# Substitutions in a minibinder against PTS sugar transporter subunit IIA

The target was PTS sugar transporter subunit IIA from Sphingomonadaceae.

Target sequence: MQLATFLDFDASRPALVAPNKRALLHAIGQIAAQRLQLDVADLVGALNEREKLGSTGFGNGVAIPHGKVEGLRRIYGLVAHLAEPVDYKAIDGTPVDLVFLLLSPPDAGADHLKALAAISRVVRHAPTLEKLRGAHTPDALTAVLMGVDEPHAA

Starting binder sequence: MMTREEEEVQDRAIDKVAAAMEEARRRGLSVSAVRREFRRIFREAEAHEDAEEFTEMFLGFYQ

Backbone model:
């Protein structure tokens, strides 16, 4: 699955400010709610409900907050690079500075996992992570993410 | 870096994992049983270079 299939590049942020994990989840949920024209309380609620089952802080400074959202018809995601790292209670104890939001319809099934795999490939590729962390404008962030979708040309 | 064909093989393996996860939830299978099934799927897909990492990543979504 290509990132462009589900990532909202126009909503992605190169320097999101949040003082803590609760504020971070609210900020990124609010961006998505505005883009999707859905109720922000529903989106943030879904993220918090998932978080109760265990941290979505994946390690190496990366978090993938995600949840099932009623009224959503397609997988939706966005990327935020944080202005300052946040204590996300990540599995490896590392503060998070890069966030991939992933929202799914309740019945997305395999598509949710395919989107997650696409994100995992990005975050496990150190050169791509370095480029994402070095992207300080929305256009730079978009260019890095679009470059991931292109077949390797050499 | 992955070729398009390698991505398609991985995506087919993920389809099997999604189906296995739904079946495991219906049956209430243990984490250990699910881990073995995910590991088997990724290893048989011959995209197994990352099989252990993908197994643990997707197992986190079962829990």
């Amino acid at each position: 699955m290509q990132l462009a299939t589900f990532l909202d590049f126009d909503a992605s942020r190169p320097a999101l400010v949040a003082p803590n994990k609760r504020a971070l989840l609210h900020a990124i949920g609010q961006i998505a709610a505005q883009r999707l024209q859905l109720d922000v309380a529903d989106l943030v609620g879904a993220l918090n409900e998932r978080e109760k089952l265990g941290s979505t802080g994946f390690g190496n400074g990366v978090a993938i907050p995600h949840g099932k959202v009623e009224g959503l018809r397609r997988i939706y995601g966005l990327v935020a690079h944080l202005a300052e790292p946040v204590d996300y209670k990540a599995i490896d104890g590392t503060p998070v500075d890069l966030v991939f939001l992933l929202l799914s319809p309740p019945d997305a099934g395999a598509d949710h996992l395919k989107a997650l795999a696409a994100i995992s490939r990005v975050v496990r590729h150190a050169p791509t992570l370095e480029k994402l962390r070095g992207a300080h404008t929305p256009d730079a962030l978009t260019a890095v993410l679009m470059g991931v979708d292109e077949p390797h040309a050499a | 870096m992955m070729t398009r064909e390698e991505e398609e093989v991985q995506d087919r393996a993920i389809d099997k994992v999604a189906a296995a996860m739904e079946e495991a939830r219906r049956r209430g299978l243990s984490v250990s049983a699910v881990r073995r099934e995910f590991r088997r799927i990724f290893r048989e897909a011959e995209a197994h270079e990352d099989a252990e990492e993908f197994t643990e990543m997707f197992l986190g979504f079962y829990q």

Nothing was measured in the laboratory: all structures and effects on binding were computed.

## Aspartate 15 to alanine

Changing aspartate 15 to alanine, in the binder's first helix, lowered predicted affinity relative to the starting design, which served as the reference. The substitution removed a negative charge, but neither binder could be placed reliably on the target, so no contact explained the loss.

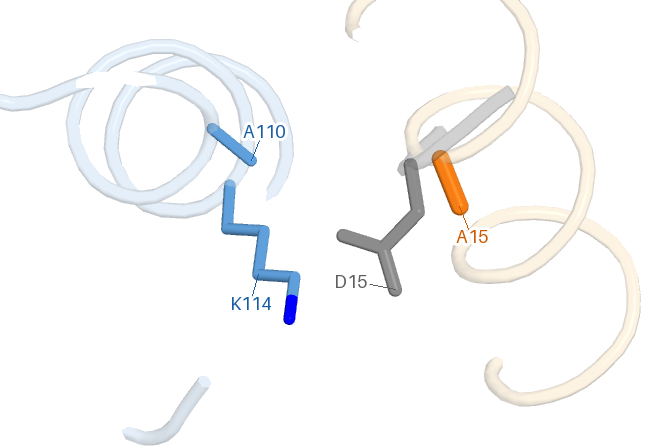
Aspartate 15 to alanine, with the old side chain in gray, the new one in orange, and target Ala110 and Lys114 in blue. In every panel, a dashed line is a polar contact in that particular model; the description keeps to bonds found in a majority of the models.

## Alanine 18 to isoleucine

With alanine 18 changed to isoleucine, also in the first helix, predicted binding was weaker. Isoleucine is bulkier and less favorable in a helix, and either property may have mattered, although the binding geometry remained uncertain.

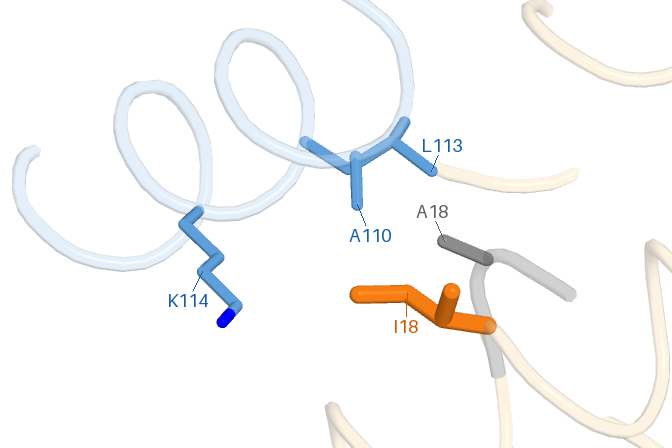
Alanine 18 to isoleucine, with target Ala110, Leu113 and Lys114.

## Phenylalanine 54 to tyrosine

Changing phenylalanine 54 to tyrosine in the binder's third helix left predicted affinity about the same. The added hydroxyl seemed tolerated, though there was no dependable complex in which to examine it. The reference kept phenylalanine.

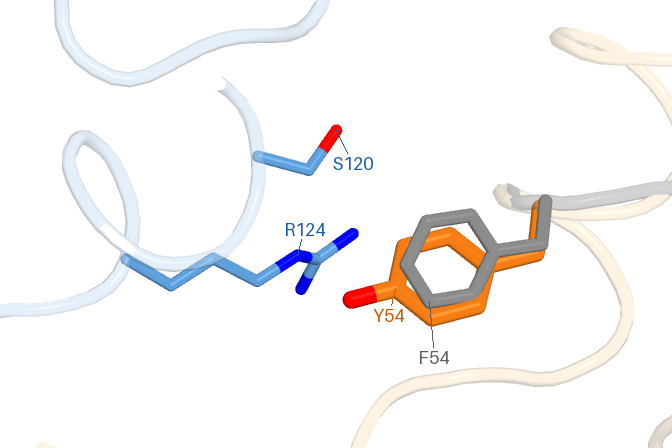
Phenylalanine 54 to tyrosine, with target Ser120 and Arg124 and the old binder overlaid on the new pose.

## Methionine 1 to serine and methionine 21 to isoleucine

A variant combining binder methionine 1 to serine with methionine 21 to isoleucine made little difference to predicted binding. It made the amino terminus more polar and kept a first-helix position hydrophobic. The binder's placement stayed unresolved, and neither substitution was retained.

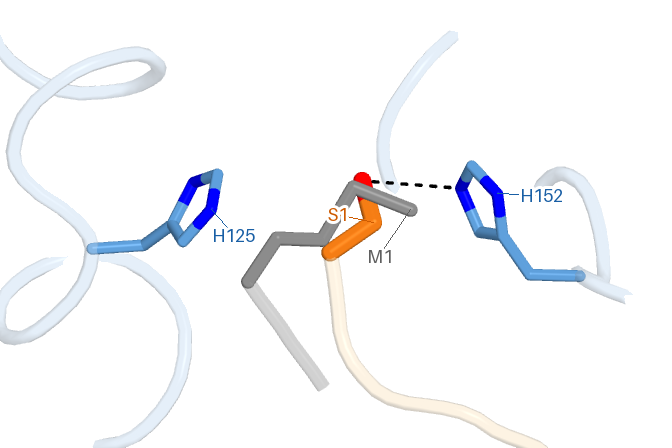
Methionine 1 to serine, with target His125 and His152 and the old binder overlaid on the new pose.

## Phenylalanine 54 to aspartate and phenylalanine 58 to histidine

Together, phenylalanine 54 to aspartate and phenylalanine 58 to histidine were predicted to weaken binding. Hydrophobic side chains a turn apart on the third helix became charged or polar. Loss of nonpolar surface was a plausible cause, but there were no trustworthy contacts to confirm it, and the two effects could not be separated.

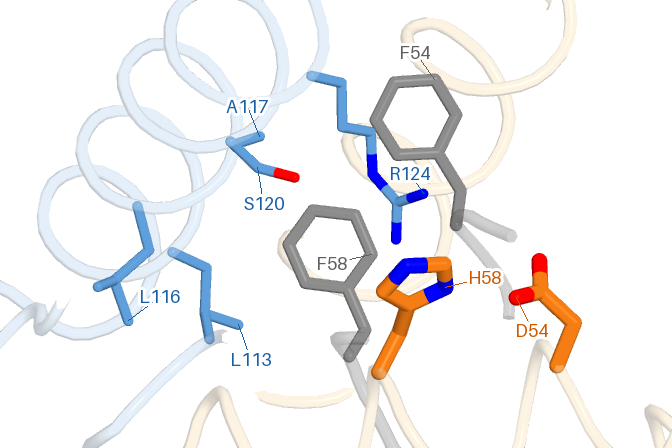
Phenylalanine 54 to aspartate and phenylalanine 58 to histidine, with target Leu113, Leu116, Ala117, Ser120 and Arg124.

## Isoleucine 14 to tyrosine and phenylalanine 58 to methionine

Pairing isoleucine 14 to tyrosine with phenylalanine 58 to methionine gave lower predicted affinity. The first helix gained a ring while the third lost one, which may have disturbed packing. With the complex still uncertain, neither substitution could be singled out.

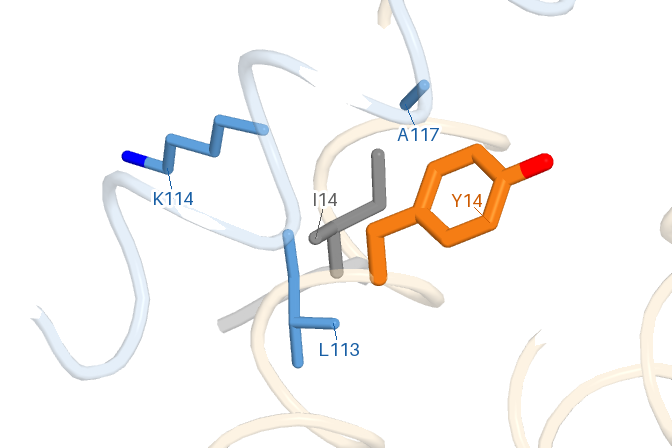
Isoleucine 14 to tyrosine, with target Leu113, Lys114 and Ala117.

## Methionine 1 to serine

On its own, binder methionine 1 to serine left predicted binding essentially unchanged and was not kept. No reliable placement emerged, but the result suggested that its earlier partner, isoleucine at position 21, had also been roughly neutral.

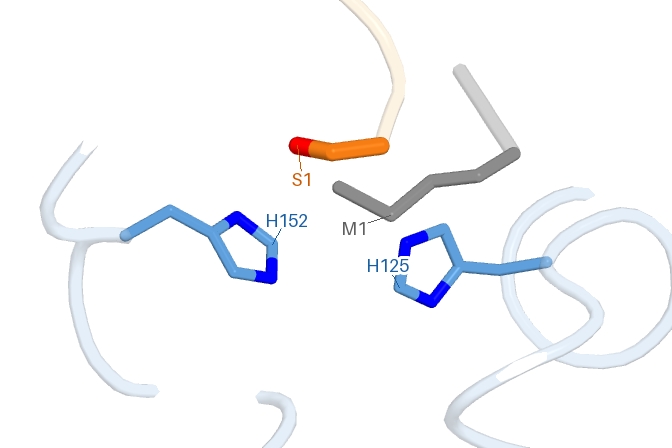
Methionine 1 to serine alone, with target His125 and His152 and the old binder overlaid on the new pose.

## Glutamine 10 to aspartate and alanine 18 to methionine

When glutamine 10 to aspartate accompanied alanine 18 to methionine, predicted binding weakened, again without a credible pose. Both variants with a larger residue at position 18 had now fared worse, although here aspartate, a poor helix former, could equally have been responsible.

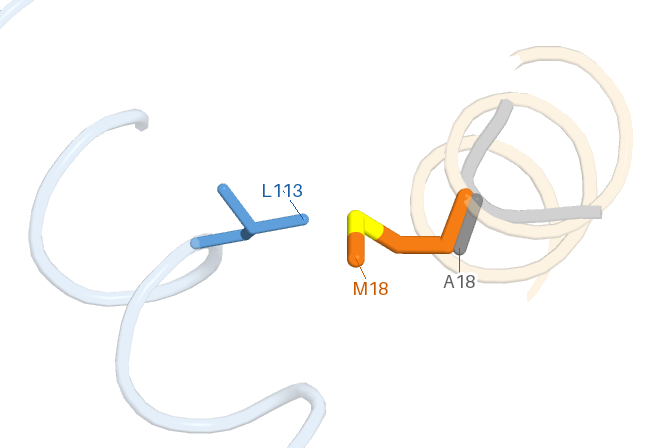
Alanine 18 to methionine, with target Leu113 and the old binder overlaid on the new pose.

## Glutamate 22 to lysine

Changing glutamate 22 to lysine in the first helix raised predicted affinity, and this variant became the reference. The binder could now be placed on the target, yet Lys22 made no consistent contact with it. The charge reversal may have acted indirectly, through longer-range electrostatics or the binder's own fold.

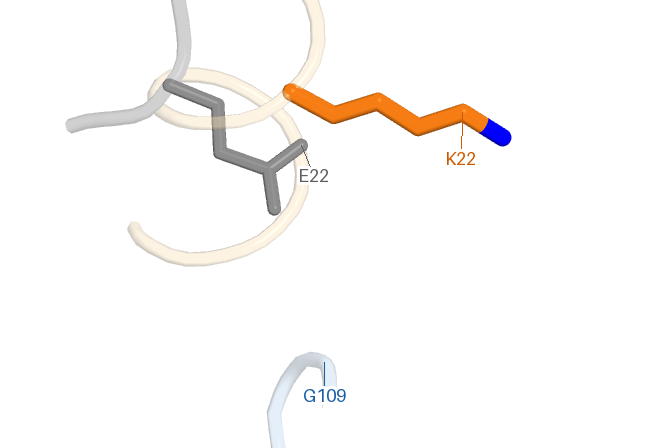
Glutamate 22 to lysine, with target Gly109.

## Isoleucine 14 to arginine and phenylalanine 61 to tyrosine

With isoleucine 14 changed to arginine and phenylalanine 61 to tyrosine, predicted binding was far weaker. In the reference, binder Ile14 lay against target Leu113 and Lys114. Binder Phe61, in the third helix, nestled among target His66, Lys68, His112, Leu113 and Leu116, with a backbone hydrogen bond to Lys68.

The variant no longer had a well-defined pose. A charge introduced beside target Leu113 could have disrupted hydrophobic packing, or the new hydroxyl could have fitted poorly; the pair did not distinguish these possibilities.

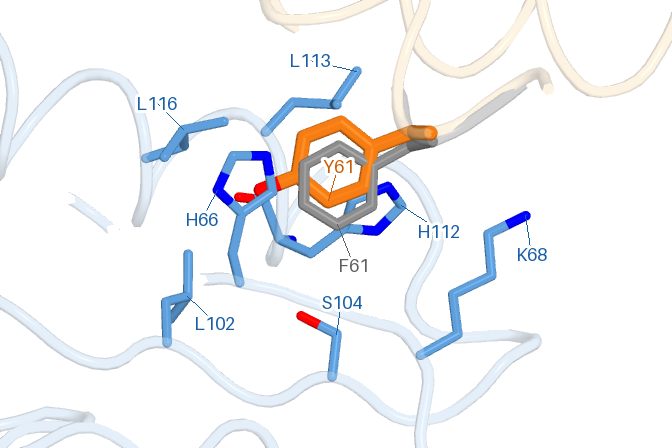
Phenylalanine 61 to tyrosine, with the variant overlaid on the earlier pose and target residues including His66, Lys68, His112, Leu113 and Leu116.

## Glutamate 7 to isoleucine

After the substitution of glutamate 7 to isoleucine, early in the first helix, the modelled interface deteriorated. Glu7 had only grazed target Arg121, whereas Ile7 packed against it. Binder Met1 also gained contact with target His152, and binder Asp11 gained a hydrogen bond to the backbone of target Met1. These additions did not explain the decline, which may have reflected the loss of a negative charge near the arginine.

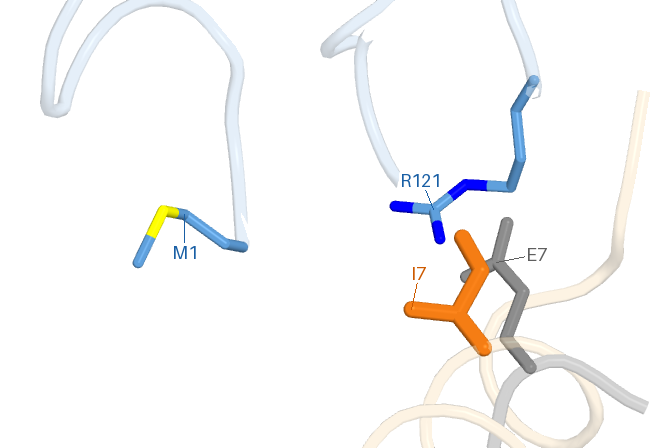
Glutamate 7 to isoleucine, with target Met1 and Arg121.

## Glutamine 63 to phenylalanine

Changing the binder's last residue, glutamine 63, to phenylalanine lowered predicted affinity. Gln63 had rested against target Leu53. An aromatic ring might have been expected to suit a leucine neighbor, but the variant's placement became uncertain, for reasons the contacts did not reveal.

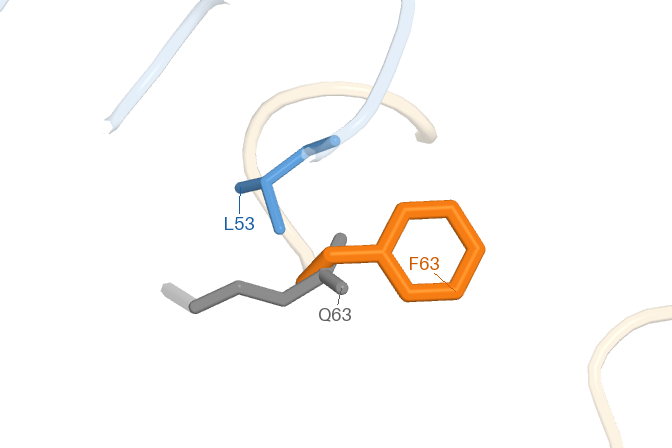
Glutamine 63 to phenylalanine, with target Leu53.

## Phenylalanine 61 to glutamate

The substitution of phenylalanine 61 to glutamate was predicted to strengthen binding greatly, and it joined Lys22 in the reference. Glu61 formed a salt bridge with target Arg50 and hydrogen bonds to target His66 and His112, while preserving the packing against His66, Leu113 and Leu116. The contacts with target Lys68 disappeared. Elsewhere, binder Asp11 gained a hydrogen bond to the backbone of target Met1, and binder Phe58 lost contact with target Leu116.

The ring had apparently occupied a site with unmet polar needs. Glutamate's carboxylate could pair with the arginine and histidines, while its short carbon chain probably still served the leucines.

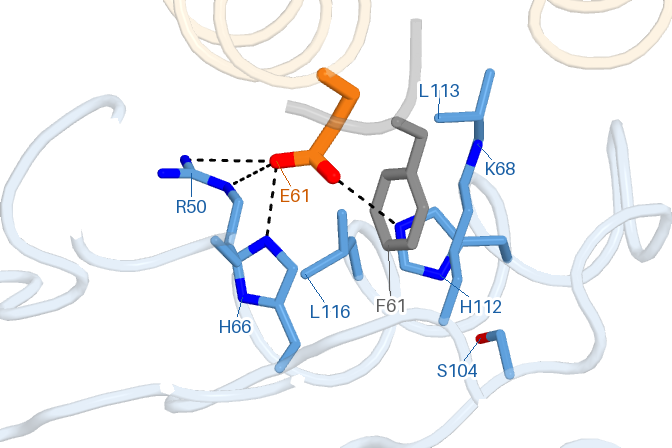
Phenylalanine 61 to glutamate, with target residues including Arg50, His66, His112, Leu113 and Leu116.

## Aspartate 11 to tyrosine and glycine 60 to glutamate

Combining aspartate 11 to tyrosine with glycine 60 to glutamate left predicted affinity about level, so the reference stood. On the first helix, Tyr11 kept the hydrogen bond to the backbone of target Met1 and the contact with target Lys114, adding packing against that methionine and a hydrogen bond to target Arg121. On the third, Glu60 formed a salt bridge with target Arg50, which glycine had scarcely reached.

However, binder Glu7 stopped packing against target Arg121, and binder Glu53 lost its salt bridge with target Arg124. The gains and losses may have cancelled.

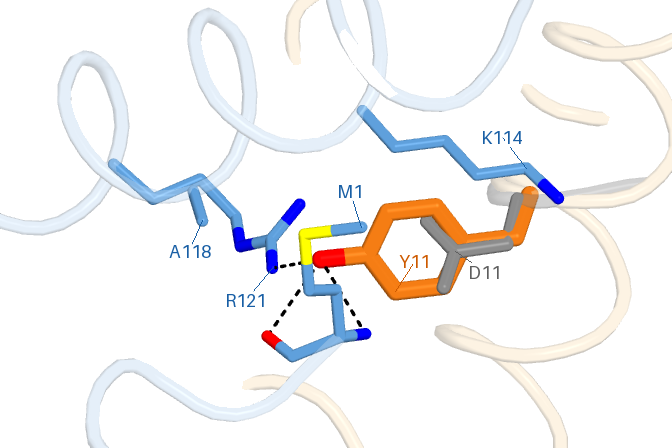
Aspartate 11 to tyrosine, with target Met1, Lys114, Ala118 and Arg121.

## Glutamate 7 to valine

Changing glutamate 7 to valine weakened predicted binding. In this reference, Glu7 both lay against target Arg121 and formed a salt bridge with it; valine kept only the packing. As with isoleucine earlier, nonpolar contact alone seemed insufficient to replace the negative charge.

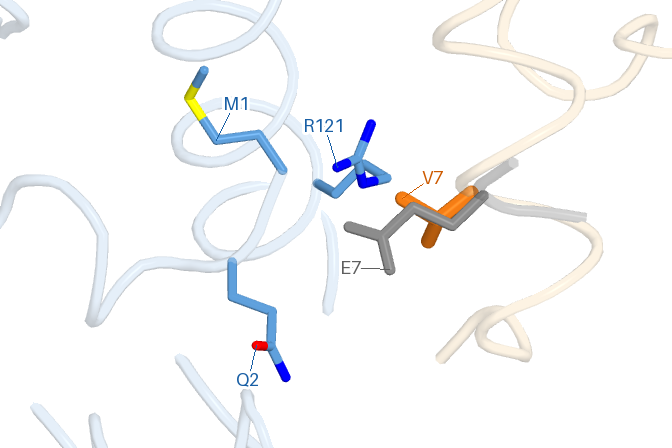
Glutamate 7 to valine, with target Met1, Gln2 and Arg121.

## Arginine 25 to tyrosine

With arginine 25 changed to tyrosine in the first helix, the modelled interface deteriorated sharply. Arg25 had sat near target Lys68, so removing its charge might have relieved repulsion. Tyr25 found no lasting target contact, however, and the distant binder Glu7 lost its packing and salt bridge with target Arg121. Local contacts did not account for so large a decline; Arg25 may have helped maintain the binder's shape or orientation.

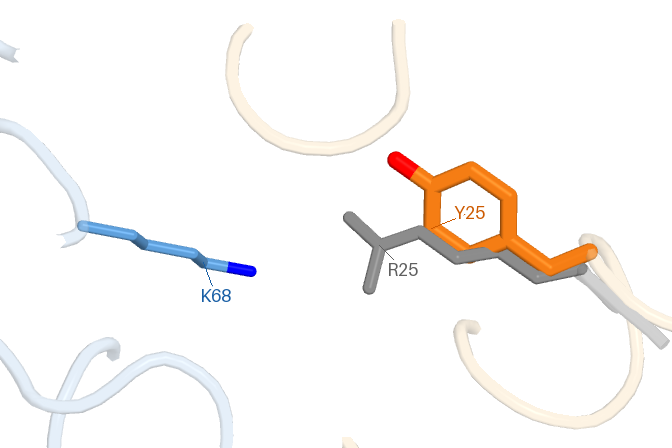
Arginine 25 to tyrosine, with target Lys68.

## Glutamate 7 to isoleucine and phenylalanine 54 to leucine

Glutamate 7 to isoleucine together with phenylalanine 54 to leucine gave higher predicted affinity, and both entered the reference. Ile7 kept the packing against target Arg121 but gave up the salt bridge. Leu54 contacted target Ala117, as phenylalanine had.

A smaller hydrophobic residue may have fitted more comfortably against that alanine. Still, leucine was never tried alone, and isoleucine alone had been unfavorable in an earlier reference, so the gain could be assigned only to the pair.

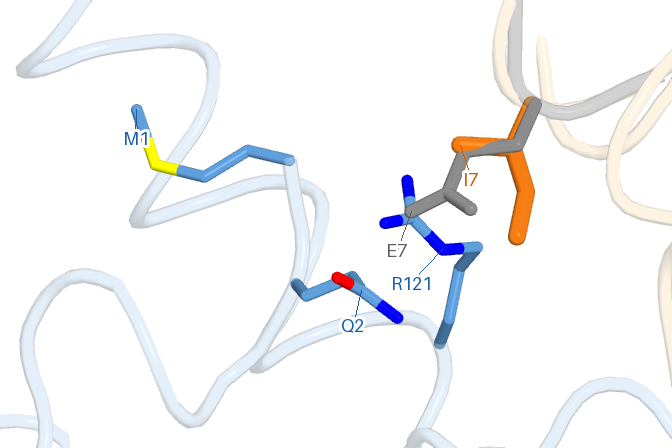
Glutamate 7 to isoleucine in the paired variant, with target Met1, Gln2 and Arg121.

## The design with Ile7, Lys22, Leu54 and Glu61

The best design carried glutamate 7 to isoleucine, glutamate 22 to lysine, phenylalanine 54 to leucine and phenylalanine 61 to glutamate. Its predicted binding was far stronger than that of the starting design, and its interface was modelled with confidence.

Final binder sequence: MMTREEIEVQDRAIDKVAAAMKEARRRGLSVSAVRREFRRIFREAEAHEDAEELTEMFLGEYQ

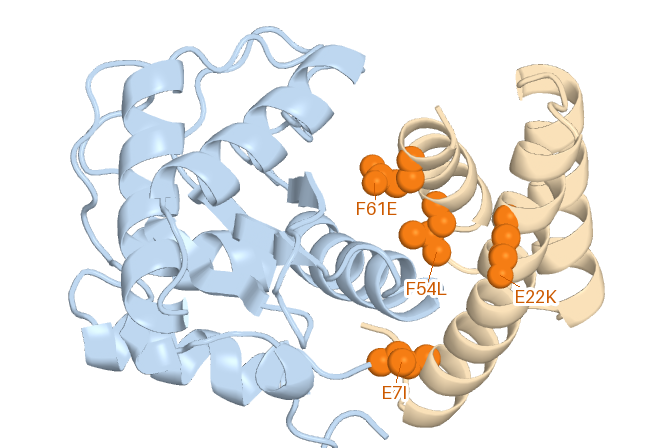
The final complex, with the target in pale blue, the binder in pale orange and the side chains that differ from the start as orange spheres.

## What the predictions favored

The clearest preference was for glutamate at binder position 61, facing target Arg50, His66 and His112. Beside this polar site, binder Ile14, Ala18, Met21, Leu54, Met57 and Phe58 formed a hydrophobic face against the target helix from Ala110 to Ser120. The predictions favored keeping position 18 small and this face nonpolar, although the evidence against charged or polar residues at 14, 54 and 58 came from paired substitutions.

Around that face, acidic and polar side chains met the target's basic residues. Binder Asp15 formed a salt bridge with target Lys114, as did binder Asp50 with target Arg124. Binder Gln10 hydrogen-bonded to target Arg121, and binder Asp11 to the backbone of target Met1. At binder position 7, glutamate was preferred over either hydrophobic single substitution, and isoleucine was favored only alongside Leu54.

The predictions also favored binder Lys22 and Arg25, despite their lack of an attractive target contact, and disfavored phenylalanine at position 63. They argued against choosing substitutions merely to add contacts or remove an apparent repulsion, since neither reliably raised predicted affinity.